Nanobody mutations against AM1_1863 from Acaryochloris marina

A glutamate on a helix was the most distinctive residue of this site on the nucleotide-binding protein AM1_1863, since both CDR2 and CDR3 of the starting nanobody met it. Nothing here was measured in a lab: the structures were computed, and each effect was called from the predicted interface.

Target sequence: MASTCSFDIVSDFEWQELVNAIDQANREIKARYDLKDTKTEIKLDPTEITISTDSEFTLDAVHNVLQTKAVKRKLSLKIFDYGIIESASGNRVRQAIKLQKGIDTELAKKISKLIRTDYKKVQASIQGEVVRVSSKSKDDLQQVMQDLKQEDWPVALQFTNYR

Starting nanobody: QVQLVESGGGLVQAGGSLRLSCAASGRIGAINSMGWYRQAPGKQRELVAAIGSLGTAHYGDFVKGRFTISRGNAKNTVYLQMNSLSVEDTAVYYCAAARRILPGPSALNSNLWNYWGQGTQVTVSS

Numbering ran sequentially along each chain, without an antibody scheme. The glutamate, target E56, made hydrogen bonds with binder S53, L54 and T56 in CDR2. In CDR3, binder R100 and S106 engaged target D60, I101 lay between the helix and target I85, and P105 rested on target F57. In CDR1, binder N32 met the backbone of a target loop. Binder R27 and R99 formed salt bridges with target E106 and D81, respectively.

Each candidate was built on and compared with the best design so far, called the reference.

1. A to N at position 30 with T to S at position 56 slightly strengthened predicted binding to the target. In CDR1, the alanine had only grazed target Y82 and I84, whereas the asparagine hydrogen-bonded to target D81. In CDR2, the serine kept the threonine's contacts with target E56 and added packing against F57. Either mutation could have supplied the small gain, and both went into the new reference.

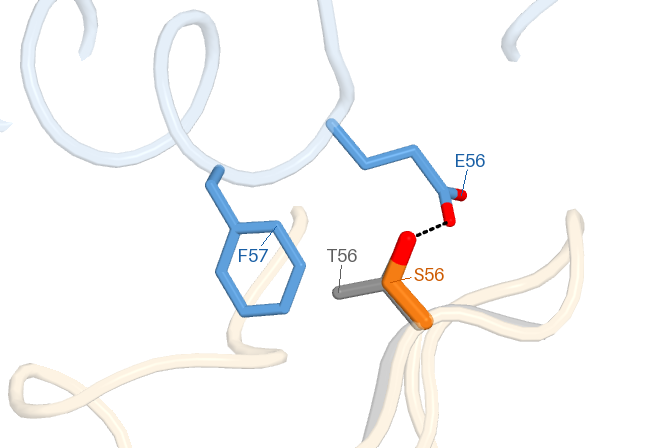
T to S at position 56 beside target E56 and F57, with the old side chain gray, the new one orange and target residues blue. In every panel, a dashed line is a polar contact in that particular model; the text goes by what most predictions agree on, which may be fewer bonds.

2. This candidate carried I to L at position 101 and L to Y at position 102; predicted binding was greatly diminished. Binder I101 had nestled among target E56, L59, D60, H63 and I85, while its CDR3 neighbour L102 hardly reached D60. The new complex could not be modelled reliably. Altered branching at 101 or a bulky ring at 102 may have spoiled the fit, and neither was kept.

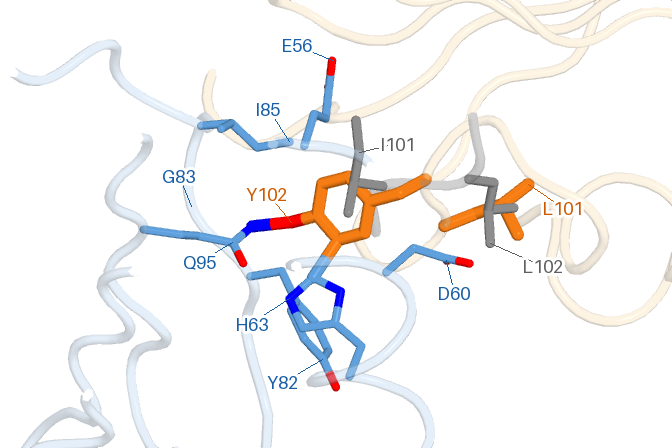
I to L at position 101 and L to Y at position 102, with target residues including E56, D60, H63 and I85.

3. Put simply, N to W at position 32 with L to Y at position 112 was predicted to make this binder stick far less tightly. Binder N32 had hydrogen-bonded to the backbone of target G83 and I85, while L112 in CDR3 only brushed target N64 and Q67. No dependable arrangement emerged, and the pair was dropped. A large indole cannot reproduce a small amide's bonding geometry, which made position 32 the likelier cause, though this candidate did not separate the two.

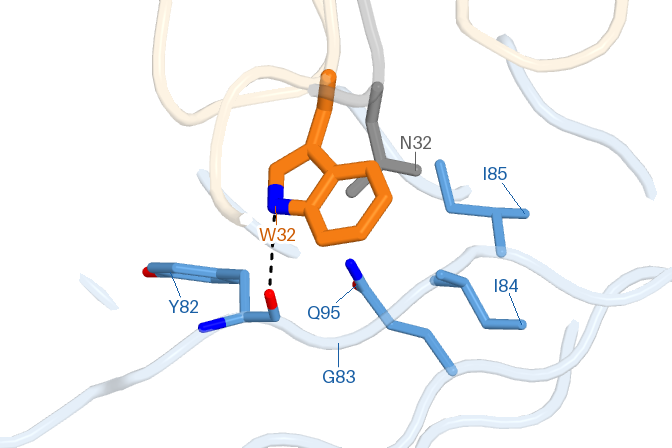
N to W at position 32, with target Y82, G83, I84 and I85.

4. Here's what R to Q at position 100 did: it sharply lowered predicted affinity. The CDR3 arginine had made a salt bridge and a hydrogen bond with target D60, bonded to N64 and Q67, and lain against H63, Q67 and Y82. Glutamine is shorter and uncharged, but with the binder's placement now uncertain, the loss could not be pinned on any particular contact. The reference kept its arginine.

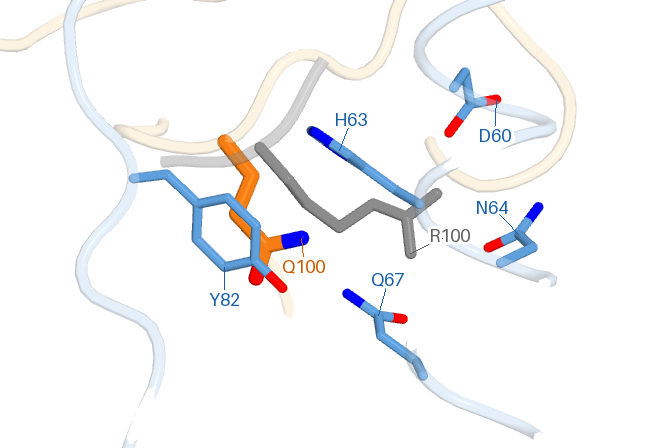
R to Q at position 100, with target D60, H63, N64, Q67 and Y82.

5. L to S at position 112 greatly weakened predicted binding and was discarded. The leucine had made only glancing contact with target N64 and Q67, and the serine version gave no trustworthy complex, so the contacts did not explain the result. One possibility was that a bulky side chain here helped CDR3 hold its shape.

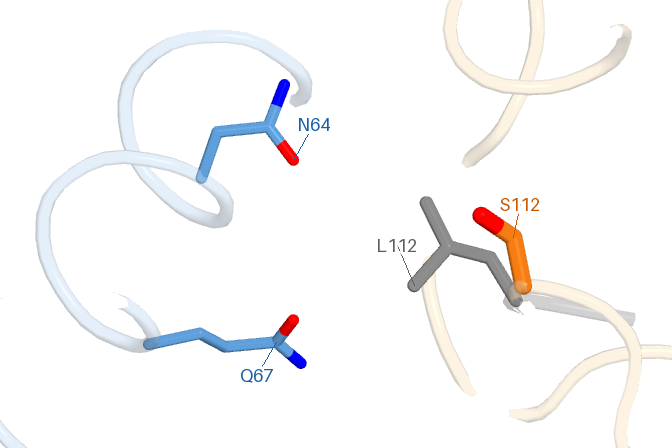
L to S at position 112, with target N64 and Q67.

6. With R to L at position 99 and R to N at position 100, predicted binding was roughly preserved. The binder gave up salt bridges to target D81 and D60, leaving N100 against target Y82 and L99 scarcely touching it. Elsewhere, binder N32 gained packing with target I84, and binder P105 replaced S56 and P103 on target F57. These shifts may have compensated, but they did not clearly explain why this pair was tolerated when glutamine at 100 was not. The reference stayed unchanged.

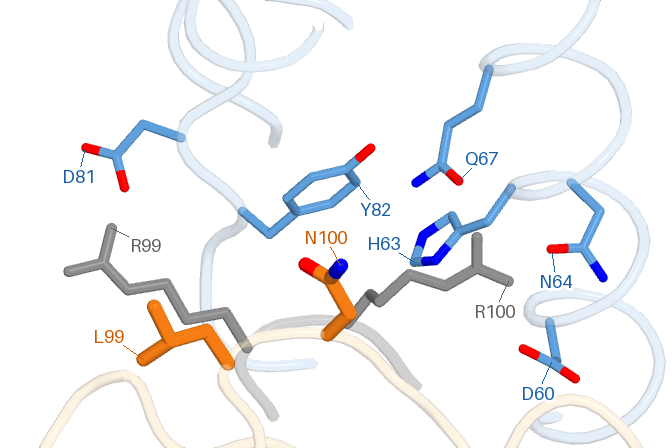
R to L at position 99 and R to N at position 100, with target residues including D60, D81 and Y82.

7. In short, N to I at position 32 made the modelled binder stick far less tightly, and it was not kept. Isoleucine is much nearer asparagine's size than tryptophan is, yet its side chain cannot hydrogen-bond to the backbone of target G83 and I85. There was no reliable complex to inspect, but this single mutation suggested that the target loop needed a polar partner.

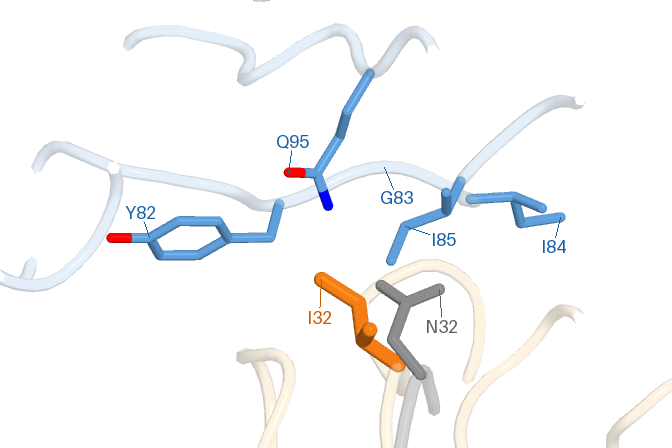
N to I at position 32, with target Y82, G83, I84, I85 and Q95.

8. As for N to L at position 32 with S to G at position 106, the pair lowered predicted affinity steeply. It removed both the amide that met the target loop and the CDR3 hydroxyl that bonded to target D60 and N64, and the binder found no convincing placement. This agreed with the other replacements of binder N32, though the glycine's share remained unknown. Both mutations were left behind.

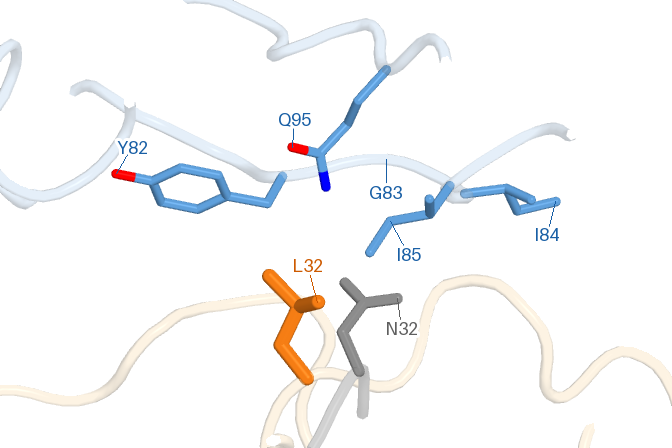
N to L at position 32, with target residues including G83, I84 and I85.

9. R to T at position 100 with I to Y at position 101 severely weakened computed binding. These neighbours had together covered the target helix from E56 to Q67, and their replacements could not be positioned with confidence. The tyrosine may have been too large for the space between that helix and target I85, but the threonine could also have contributed. The reference stood.

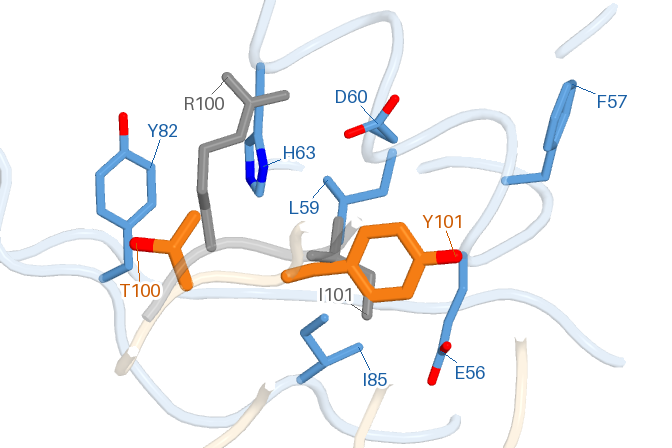
R to T at position 100 and I to Y at position 101, with target residues including L59, D60, H63 and I85.

10. This candidate had L to K at position 54; predicted binding was diminished. The CDR2 leucine had lain against target E56, I85 and S87, and the lysine kept only the E56 contacts. Binder N32 and S56 also lost hydrogen bonds, despite gains elsewhere such as a salt bridge from binder R27 to target D81. Lysine formed no salt bridge with the nearby glutamate, so it probably sacrificed hydrophobic packing for little return. Leucine stayed.

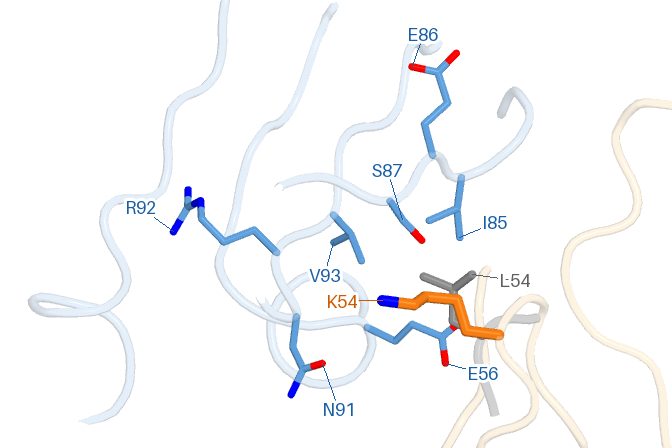
L to K at position 54, with target residues including E56, I85, S87 and V93.

11. Put simply, I to T at position 101 left the modelled binder sticking about as before. Threonine still sat against target E56, L59, D60 and I85, losing H63 but adding a hydrogen bond to E56, while binder L54 and S56 lost their backbone bonds to that glutamate. Like isoleucine, threonine branches at the beta carbon, which may have been why it fitted. With no clear gain, it was not adopted.

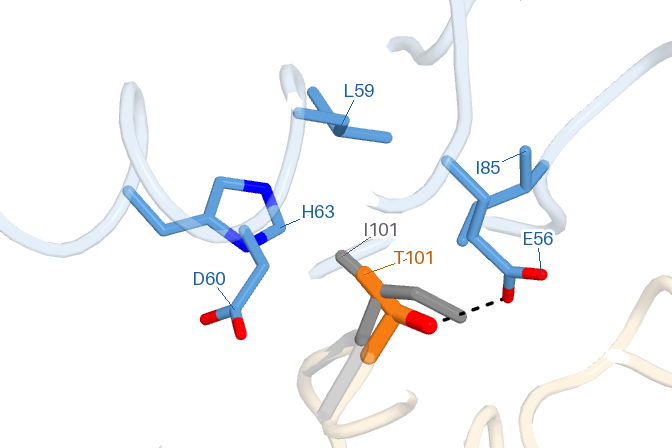
I to T at position 101, with target E56, L59, D60, H63 and I85.

12. Here's what I to L at position 101 and L to N at position 112 did together: they greatly lowered expected affinity. No credible complex remained to compare with the isoleucine's close fit against the target helix. Leucine at 101 had appeared in another poor pair, and a small polar residue at 112 had done badly alone, so either could have been responsible. Neither was retained.

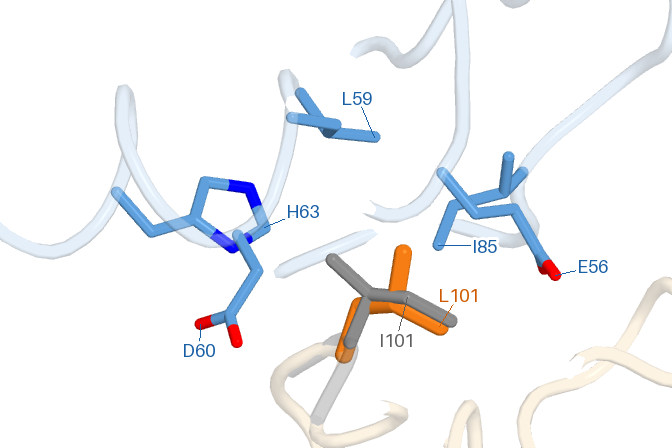
I to L at position 101, with target E56, L59, D60, H63 and I85.

13. G to N at position 55 weakened predicted binding and was set aside. Both residues only skimmed target E56, but elsewhere binder N30 lost its hydrogen bond to target D81, binder N32 lost its bond to target I85, and binder R27 came near the like charge of target K110. Glycine permits unusual backbone angles, so replacing it may have reshaped the CDR2 turn and shifted the binder.

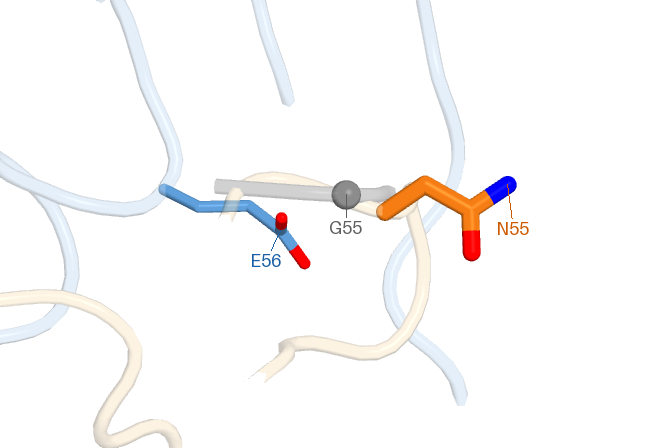
G to N at position 55, with target E56.

14. The mutations here were N to K at position 30 and R to M at position 100; computed binding was diminished. The lysine turned a hydrogen bond with target D81 into a salt bridge. The methionine touched target Y82 and bonded to H63 through its backbone, but lacked arginine's links to D60, N64 and Q67. Binder I101 also lost packing with target E56 and L59. The losses along the helix plausibly outweighed the new charge pair, and the reference held.

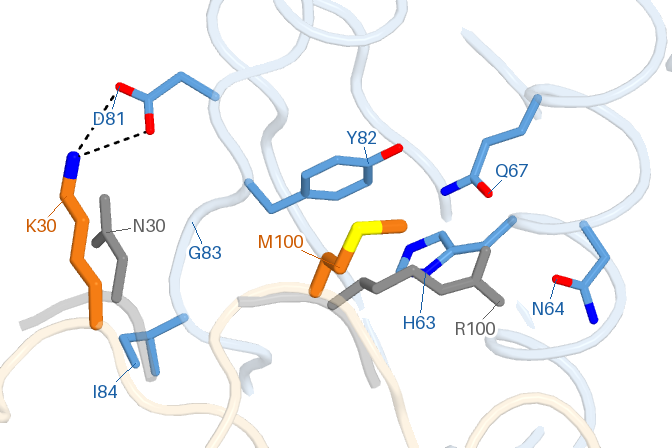
N to K at position 30 and R to M at position 100, with target residues including H63, Q67, D81 and Y82.

15. In plain terms, I to P at position 101 with P to L at position 103 was predicted to make this binder stick more tightly. Proline at 101 kept the packing with target L59, D60, H63 and I85, but not E56. At 103, also in CDR3, the old proline had touched target E56, F57 and D60, and leucine retained E56 and F57. These contacts alone did not explain the gain, though leucine may have covered the phenyl ring better or relaxed the loop. This candidate became the reference.

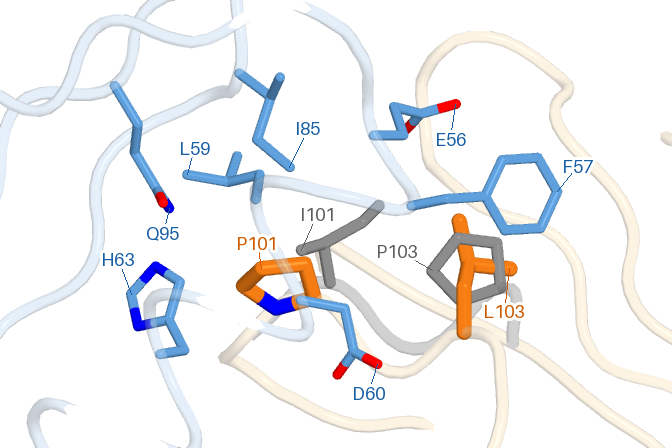
I to P at position 101 and P to L at position 103, with target residues including E56, F57, D60 and H63.

16. What R to I at position 100 did was lower predicted affinity. Isoleucine preserved packing with target H63 and Y82 but offered no polar group to D60, N64 or Q67. New hydrogen bonds from the backbone of binder L103 and G104 to target D60 apparently fell short of compensating in this setting, so arginine remained.

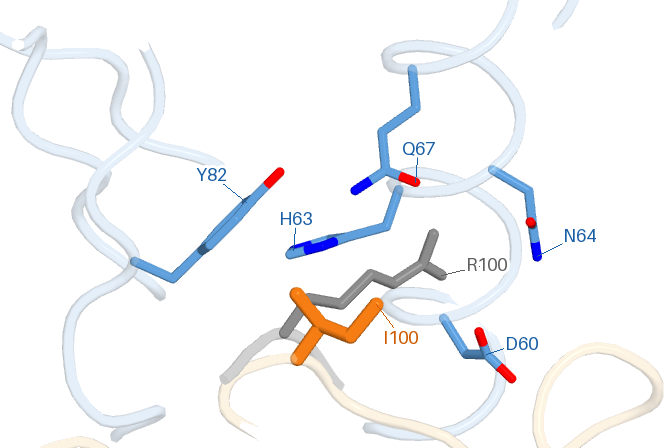
R to I at position 100, with target D60, H63, N64, Q67 and Y82.

17. P to I at position 101 strengthened predicted binding and gave a new reference. Isoleucine kept the proline's contacts and reached target E56 again, while binder L103 added packing against target D60. The candidate differed from candidate 1 only by leucine at 103, which implied that the gain in candidate 15 had come from that leucine, despite the proline at 101.

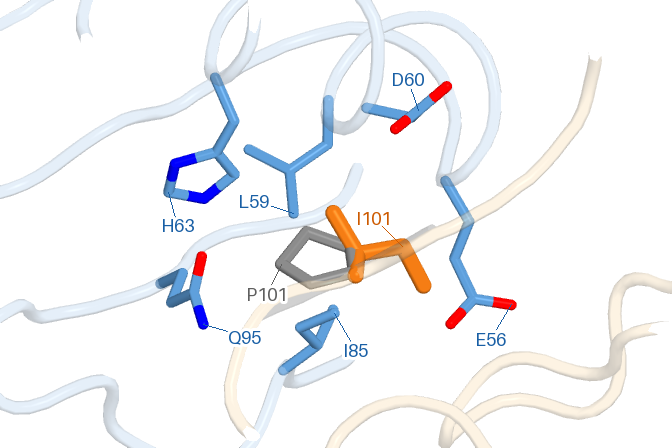
P to I at position 101, with target residues including E56, L59, H63 and I85.

18. With L to S at position 54, modelled binding was slightly diminished. Leucine had been resting against target E56, I85 and V93, and serine exchanged that packing for a side-chain hydrogen bond to E56. Binder S53 also gained a bond to the glutamate, while binder S56 lost its hold on it. The new polar contacts seemed to repay only part of the loss, and leucine was kept.

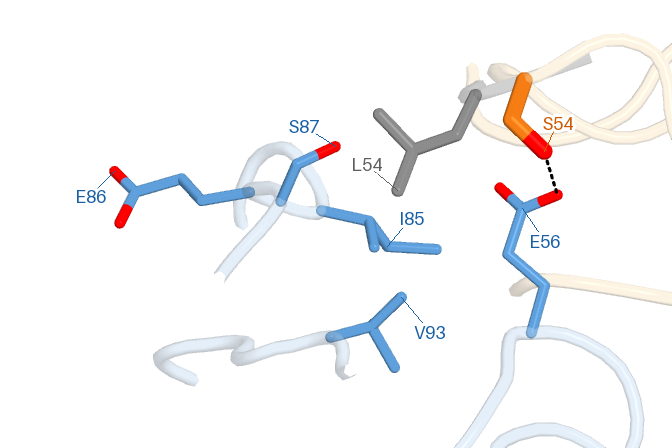
L to S at position 54, with target E56, I85, E86, S87 and V93.

19. Put simply, L to Y at position 112 was predicted to leave this binder sticking much as before, and it was not carried forward. Tyrosine, like leucine, made only marginal contact with target Q67. Its tolerance fitted the idea that bulk mattered here, and pointed to tryptophan at 32 as the main problem in candidate 3, although the reference had changed since then.

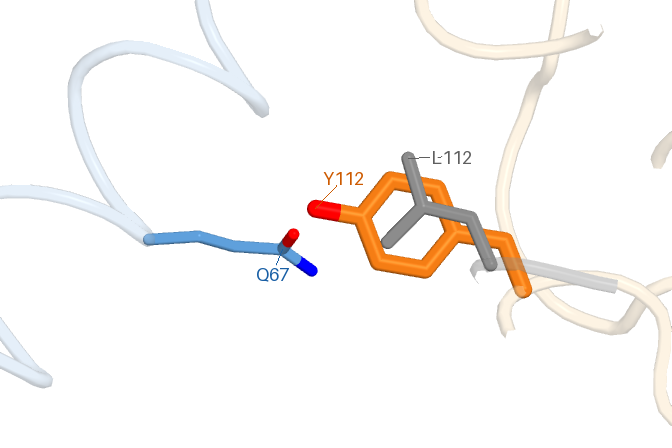
L to Y at position 112, with target Q67.

The best design overall was candidate 17, which carried A to N at position 30, T to S at position 56 and P to L at position 103. It was predicted to bind far better than the start, and its interface was modelled with confidence.

Final nanobody: QVQLVESGGGLVQAGGSLRLSCAASGRIGNINSMGWYRQAPGKQRELVAAIGSLGSAHYGDFVKGRFTISRGNAKNTVYLQMNSLSVEDTAVYYCAAARRILLGPSALNSNLWNYWGQGTQVTVSS

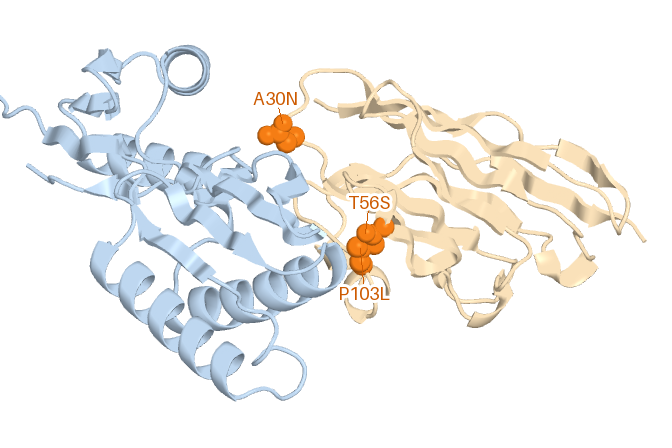
The whole final complex, with the target pale blue, the binder pale orange and side chains that differ from the start as orange spheres.

Along the target helix, the predictions favored a compact, beta-branched residue at binder position 101 and leucine at 103 against target E56, F57 and D60. Threonine matched isoleucine at 101, proline did less well, and leucine and tyrosine appeared only in pairs that fared badly. Arginine was the safest choice at binder position 100, sharing target D60 with binder S106, although asparagine paired with leucine at 99 showed that the salt bridge was not indispensable.

At the target loop from G83 to I85, the predictions favored asparagine at binder position 32 to bond with the backbone. Binder N30 ended up alongside, bonded to the backbone of target Y82, but its slight benefit was seen only together with serine at 56. Around target E56, the preferred CDR2 offered backbone hydrogen bonds, leucine at 54, glycine at 55 and a small hydroxyl side chain at 56. The binder changes to avoid, on these predictions, were hydrophobic residues at 32, lysine at 54, asparagine at 55, glutamine or isoleucine at 100, and small polar residues at 112, even though that position hardly touched the target.